# Reading a minibinder interface, one trial at a time

The surface this binder covers is formed by several helices and a short loop, with exposed hydrophobic side chains and a pair of aspartates at one edge. It belongs to a 3-hydroxyacyl-CoA dehydrogenase C-terminal domain-containing protein, and the binder is a helical minibinder of 74 residues.

Target sequence: MLPEFGVHPFEARKECTGFIFNRIWAAIKRESLAVVAEGVARPEDVDGMFKSNLGVPAGPFQMMDAVGLDVVLDIENHYADEFPHLPRHVRELLQSYVDAGKLGVKSGEGFYSYRSGA

Starting binder: MSDIERLQREGEELLRRIVHPERRQRGLDQLRRWAASGSLVKMILFLVVFLQQDAIEEARARGLDMRDAMPDIF

Co-folded model of the target and the binder:
């Protein structure tokens, strides 16, 4: 009789860990965006809190600008298709930046300004 | 072994995969500080954010399209 019950714990655990981190990161981004969209704080306020409280070198808005707000919006739209109860105002905030051509570092402006000569 | 000690061991293993030597050492130093203070939540959140930032910086350094660099996005 074979000991194989069709389980590869090492590979399965690695994939689950990567998926978990990405999903947690997506939630962090979404809540950070919600804080800004609801007028609670500015992008730089949120990023400052992450840097001072967690010791990270960049906050979520800096990171989203580095990725590109069009890409971030695509990710949020994908999650919204799968999870229809996600709030709309987050995607609406992102859409407003994308519609204005504010895509982040690659366009010279996003949540922050990245003018040439920096 | 405590949850903090296990997370520190596993977290350091992940951080050692960072190619950029200064960023790698910064990550290790900060994780160790949170472990020493007993702050399990800060260890987890730090690892999530810091490792994600490393992935973004590596993709930018290689000139990759971000959609390609984050395959679980699609």

Every structure and every effect on binding here is a computational prediction, not a measurement. Each trial mutates the baseline, meaning the best design so far, and is judged against it. Target residues are always labelled as such; all others are the binder's.

## Trial 1

W34, in helix 2, rests against target L54 and hydrogen-bonds to its backbone. Should we worry that W34->V harms binding?

Result: Yes, binding is predicted to worsen, so W34 stays. Valine hardly reaches target L54. K42 loses its hydrogen bond to target N53 and F46 leaves target G55, although Q30 now bonds to the backbone of target L54. Valine is probably too short to cover the leucine.

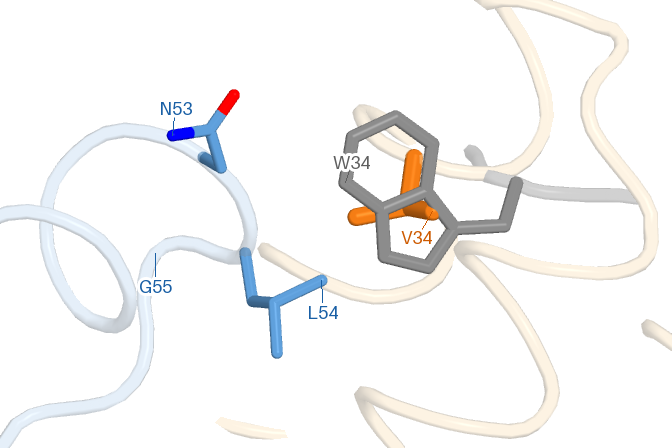
W34->V near target N53, L54 and G55, with the old side chain gray, the new one orange and target residues blue. Here and below, any dashes link polar atoms that lie close in one sampled model; the text goes by what most predictions agree on, which may be fewer bonds.

## Trial 2

R60, in helix 3, touches target A66 and V105 and hydrogen-bonds to the alanine's backbone. If we introduce R60->L, does binding go down?

Result: No, predicted binding goes up, and R60->L enters the baseline. Leucine only grazes target A66, while Q52 trades contact with target M63 for a hydrogen bond to target N22. These contacts do not readily explain the gain. Leucine may let the helix settle more favorably.

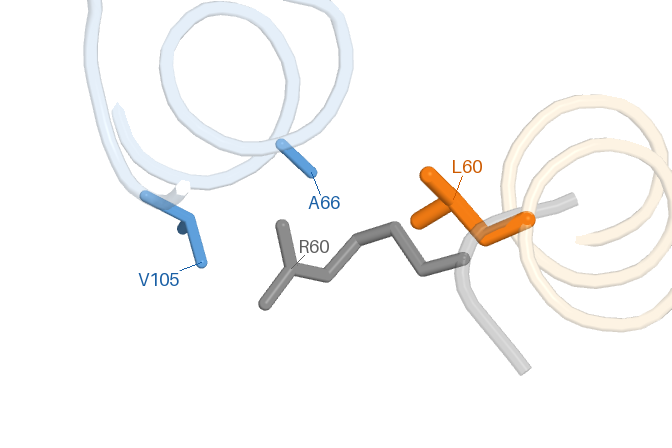
R60->L beside target A66 and V105.

## Trial 3

In helix 3, L51 lies against target F21, while A55 has no lasting target contact. Would binding be better or worse after L51->I and A55->L?

Result: Worse, by prediction, and neither is kept. I51 still meets target F21, and L55 finds no partner. L60 gains contact with target A66, but V49 loses target M63 and M66 loses target V71. Either branching near the backbone at 51 or bulk at 55 could disturb the fit.

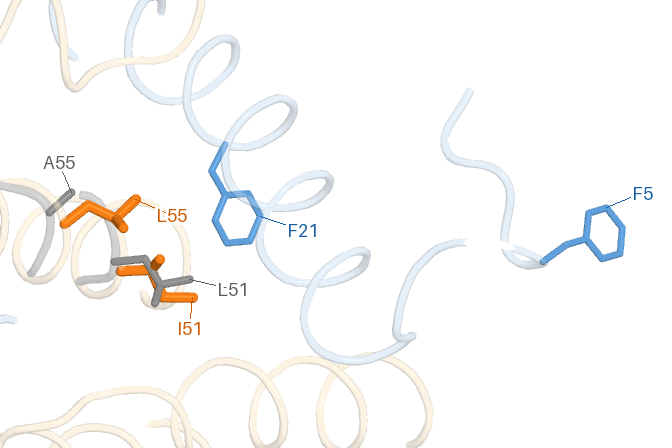
L51->I and A55->L with target F5 and F21.

## Trial 4

The binder's F50, in helix 3, sits against target P57, and A55 makes no steady contact. Say we engineer in F50->Y and A55->I: gain, loss or no real change?

Result: A predicted loss, so the baseline stands. Y50 keeps target P57, I55 reaches target G18, and the binder shifts. As in trial 3, contact with target A66 grows while V49 loses target M63 and M66 loses target V71. The repetition suggests that bulk at 55 is unwelcome, though neither trial isolates it.

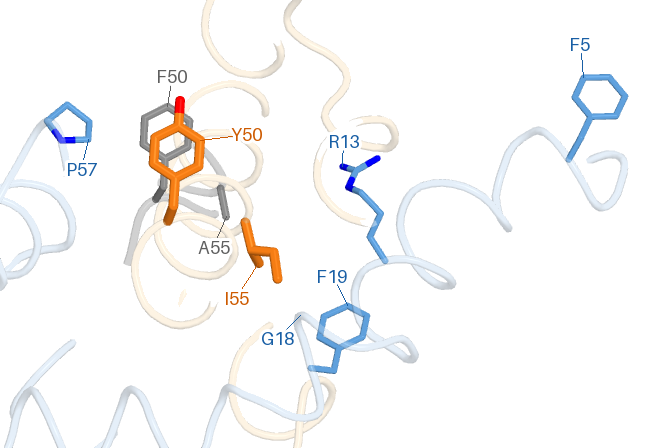
F50->Y and A55->I among target residues including G18, F19 and P57.

## Trial 5

L47, in helix 3, contacts target F21, whereas A55 has no regular partner. Is binding gained or reduced with L47->K and A55->R?

Result: Greatly reduced in the prediction, and both are discarded. The binder cannot be placed reliably, so there are no new contacts to read. A charge beside the aromatic ring of target F21 is plausibly costly, but the large arginine may also contribute.

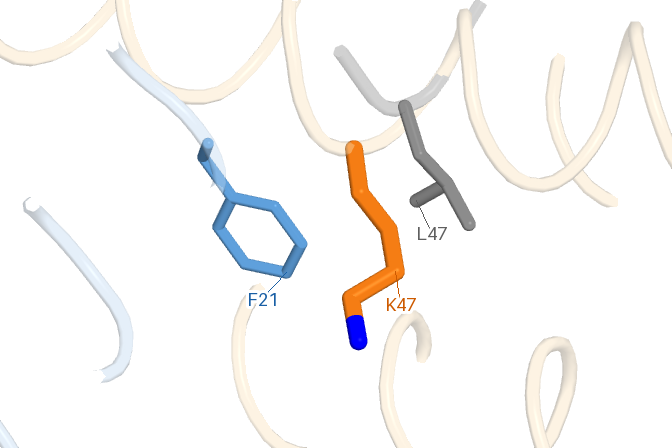
L47->K next to target F21.

## Trial 6

R26, in helix 2, brushes target P57, and Q53, in helix 3, lies across target P57 and M63. Is there reason to fear that R26->E and Q53->A spoil binding?

Result: No, they seem to leave predicted binding alone, and the baseline is unchanged. E26 still skims target P57, A53 retains only target M63, and K42 picks up target L54. Neither the positive charge at 26 nor glutamine's reach at 53 appears essential.

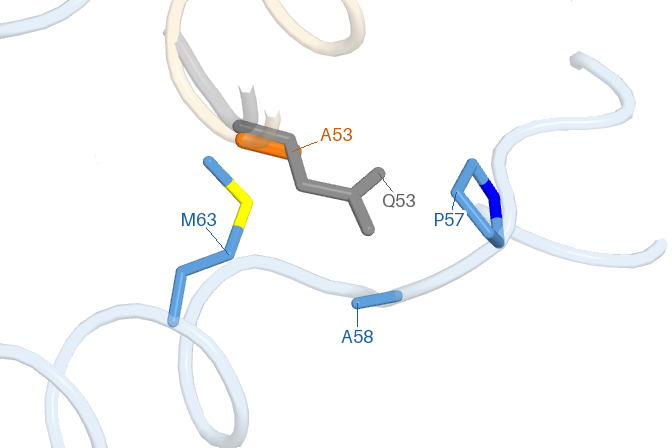
Q53->A with target P57, A58 and M63.

## Trial 7

Q52, in helix 3, hydrogen-bonds to target N22 and leans on target W25. Does binding drop if we introduce Q52->M?

Result: No, it is expected to hold steady, and Q52 remains. Methionine gives up the hydrogen bond but touches target F21, W25 and M63, while K42 gains target L54. Broader nonpolar contact may make up for the lost polar one.

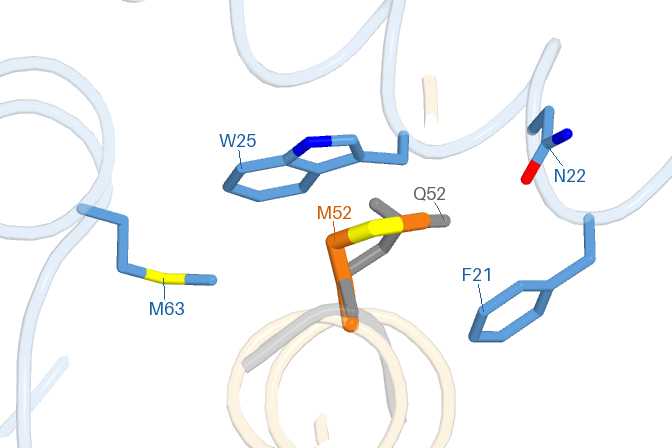
Q52->M among target F21, N22, W25 and M63.

## Trial 8

D72, in the binder's terminal loop, makes only glancing contact with target G18 and N22. Would the binder do better or worse after D72->A?

Result: Neither; computed binding is similar, and the mutation is not adopted. Alanine has no persistent contact, and Q52 loses its hydrogen bond to target N22. Both that bond and the aspartate seem dispensable.

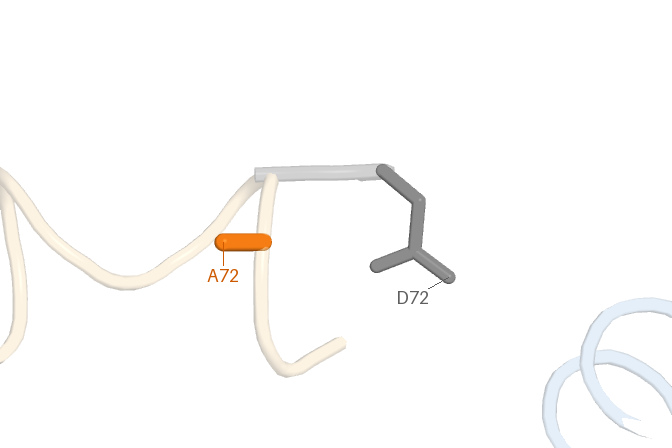
D72->A, with the old binder laid onto the new pose and no target residue close enough to draw.

## Trial 9

Q52 engages target N22 and W25, while F74, at the end of the terminal loop, rests on target I75. Suppose we make Q52->F and F74->S: gain, loss or little change?

Result: A large predicted loss, so neither carries forward. F52 contacts target F21, N22 and W25, but S74 merely brushes target H78. V49 loses target M63, although W34 gains target N53 and L60 gains target A66. Since position 52 tolerates methionine, losing a hydrophobic anchor at 74 is the likelier cause, but a rigid ring at 52 may also fit poorly.

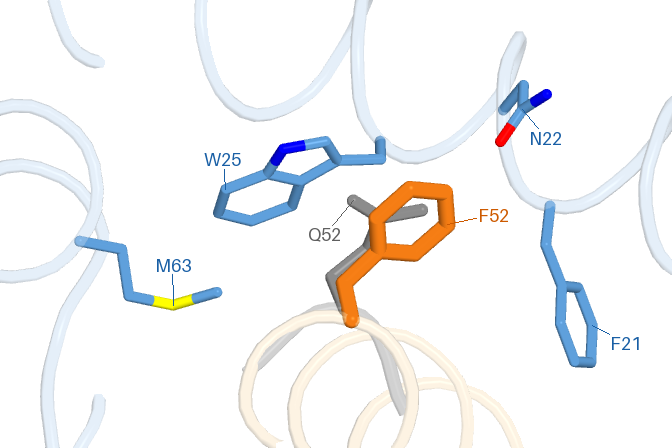
Q52->F among target F21, N22, W25 and M63.

## Trial 10

R26 lightly touches target P57. R67, in helix 4, forms salt bridges with target D70 and D74 and lies against target V71. Do R26->E and R67->P raise or reduce binding?

Result: They are predicted to reduce it, and both arginines stay. P67 holds no steady contact, and Q52 loses its bond to target N22, though E26 and L60 settle against target P57 and A66, respectively. R26->E is tolerated in trial 6, which points to proline: it removes the charge pairing and may distort the helix.

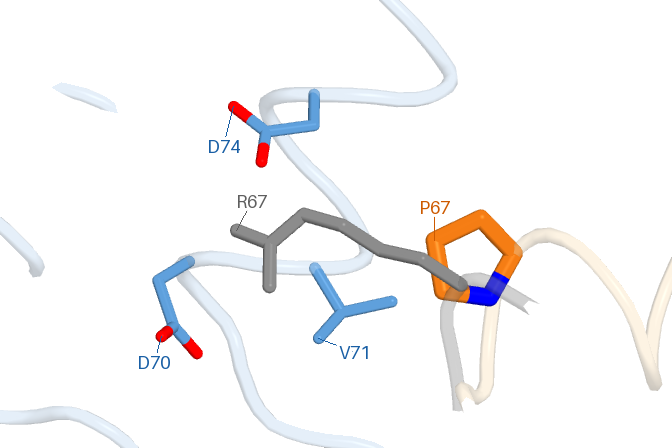
R67->P opposite target D70, V71 and D74.

## Trial 11

L47 sits against target F21, while A69, in helix 4, has no stable target contact. Should we worry about binding after L47->E and A69->R?

Result: Yes, it is predicted to worsen sharply, and the baseline stands. No dependable bound arrangement emerges. Both charges tried at 47 accompany this outcome, suggesting that target F21 needs a nonpolar neighbor, although each comes with a second mutation.

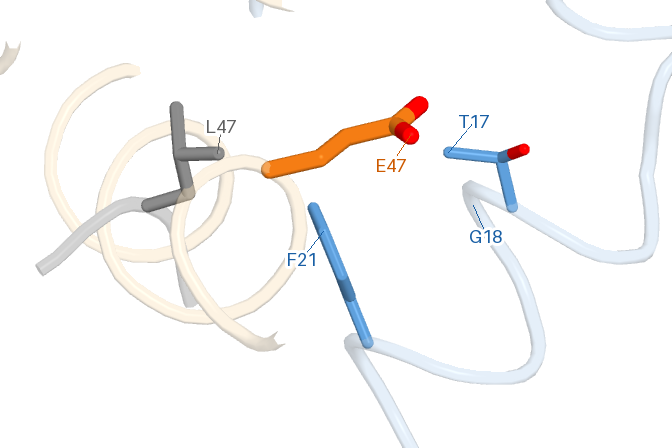
L47->E near target T17, G18 and F21, with the variant laid onto the earlier design's pose.

## Trial 12

Q53 touches target P57 and M63, while P71, in helix 4, has no consistent partner. If we introduce Q53->Y and P71->R, does binding fall?

Result: No, modelled binding rises, and both join the baseline. Y53 spans target P57, A58 and M63, whereas R71 makes no steady contact. K42 gains target L54, and M66 loses target V71. Tyrosine's broad ring probably covers this nonpolar patch better, but replacing proline could also help by changing the backbone.

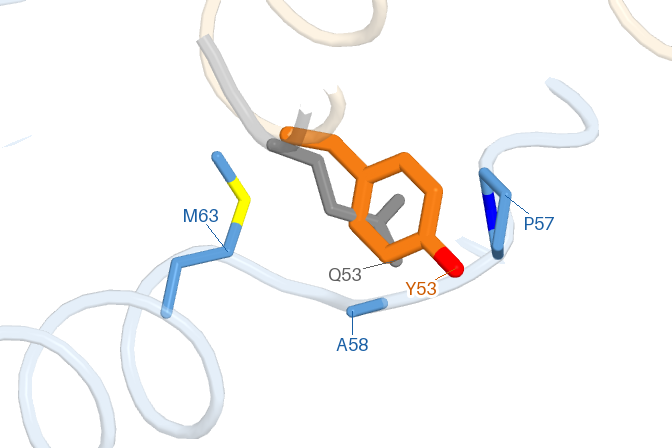
Q53->Y beside target P57, A58 and M63.

## Trial 13

In helix 3, V48 contacts target F21, I24 and W25, and the binder's F50 meets target P57. Is binding better or worse after V48->A and F50->Y?

Result: Better, by prediction, and both are kept. A48 touches only target I24, Y50 stays on target P57, and the binder shifts. L47 gains contact with target F21, and F74 settles against target W25, hydrogen-bonding to it through its own backbone. Q30 leaves target G55.

The smaller alanine may make room for this arrangement. F50->Y also appears in the unfavorable pair of trial 4, so its own contribution is unresolved.

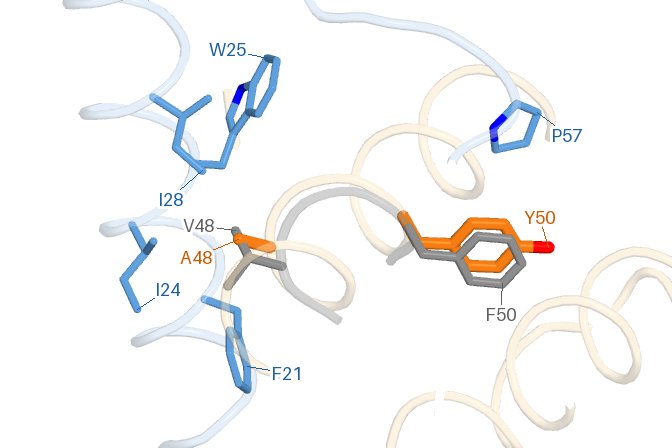
V48->A and F50->Y with target F21, I24, W25, I28 and P57.

## Trial 14

V49, in helix 3, nestles among target W25, F50, V56 and M63. Say we build in V49->I: gain, loss or no real change?

Result: No real change is predicted, so V49 stays. Isoleucine keeps those neighbors and adds target I28. The pocket apparently accepts an extra carbon without rewarding it.

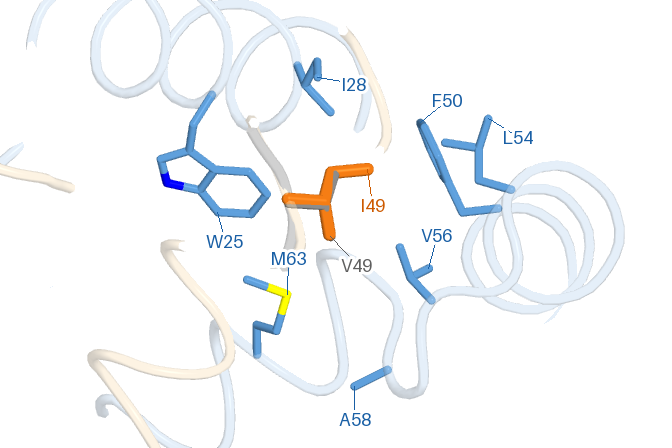
V49->I among target residues including W25, I28, F50, V56 and M63.

## Trial 15

E10, in helix 1, just reaches target T17, and I73, in the terminal loop, rests against target N22. Is binding gained or reduced with E10->N and I73->V?

Result: Reduced, according to the prediction, and neither is kept. N10 has no steady contact, while V73 still meets target N22. Q52 exchanges its bond to target N22 for contact with target M63, and F74 loses its backbone hydrogen bond to target W25. The shorter valine may position the tail less well, though an effect from position 10 cannot be excluded.

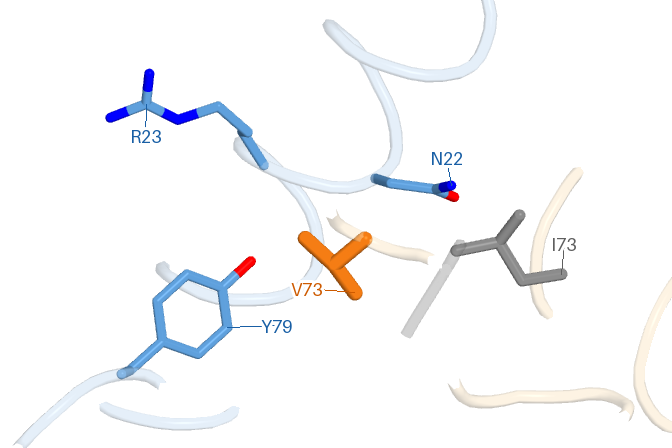
I73->V near target N22, R23 and Y79, with the old binder laid onto the new pose.

## Trial 16

W34 covers target L54 and hydrogen-bonds to its backbone. Should we be concerned that W34->M damages binding?

Result: No, predicted binding is about the same, and W34 remains. Methionine keeps contact with target L54. As with valine in trial 1, the tryptophan's hydrogen bond and K42's bond to target N53 disappear, while Q30 bonds to the backbone of target L54. The different outcomes suggest that nonpolar reach matters more here than the original hydrogen bonds.

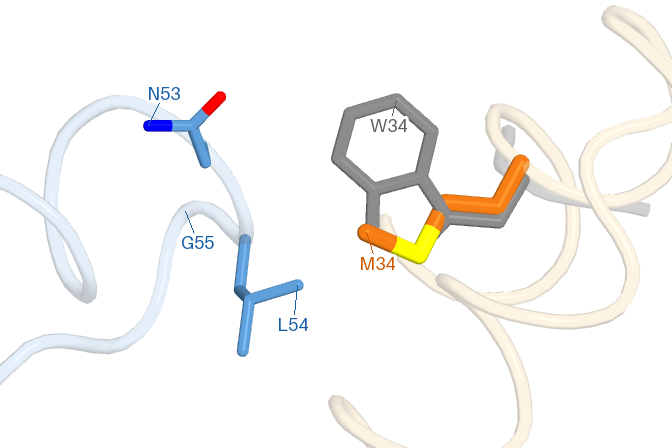
W34->M near target N53, L54 and G55.

## The best design

The best design comes from trial 13 and carries V48->A, F50->Y, Q53->Y, R60->L and P71->R. Its interface is modelled with confidence, and its predicted binding is far better than that of the starting binder.

Final sequence: MSDIERLQREGEELLRRIVHPERRQRGLDQLRRWAASGSLVKMILFLAVYLQYDAIEEALARGLDMRDAMRDIF

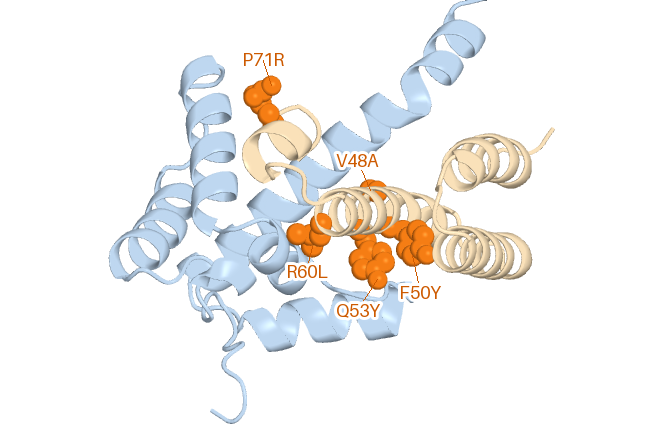
The whole final complex, with the target pale blue, the binder pale orange and side chains that differ from the start as orange spheres.

## What this target wants

The predictions favor a largely nonpolar face on helix 3. L47 and L51 cover target F21, valine or isoleucine at 49 fills the pocket between target W25 and M63, and I56 meets target M63 and V67. A small residue at 48 and tyrosines at 50 and 53, both against target P57, belong to favored pairs of mutations, so their separate effects are unknown. Leucine is preferred to arginine at 60, and 52 accepts glutamine or methionine.

Around this helix, the predictions favor a long hydrophobic side chain at 34 to cover target L54, and arginine at 67 to pair with target D70 and D74. They also favor keeping I73 and the aromatic F74, which in the final model lies among target W25, K29, M64, V67, V72 and I75.

They argue against shortening 34 to valine and, on the evidence of paired mutations, against charge at 47, bulk at 55, proline at 67 and a small polar residue at 74.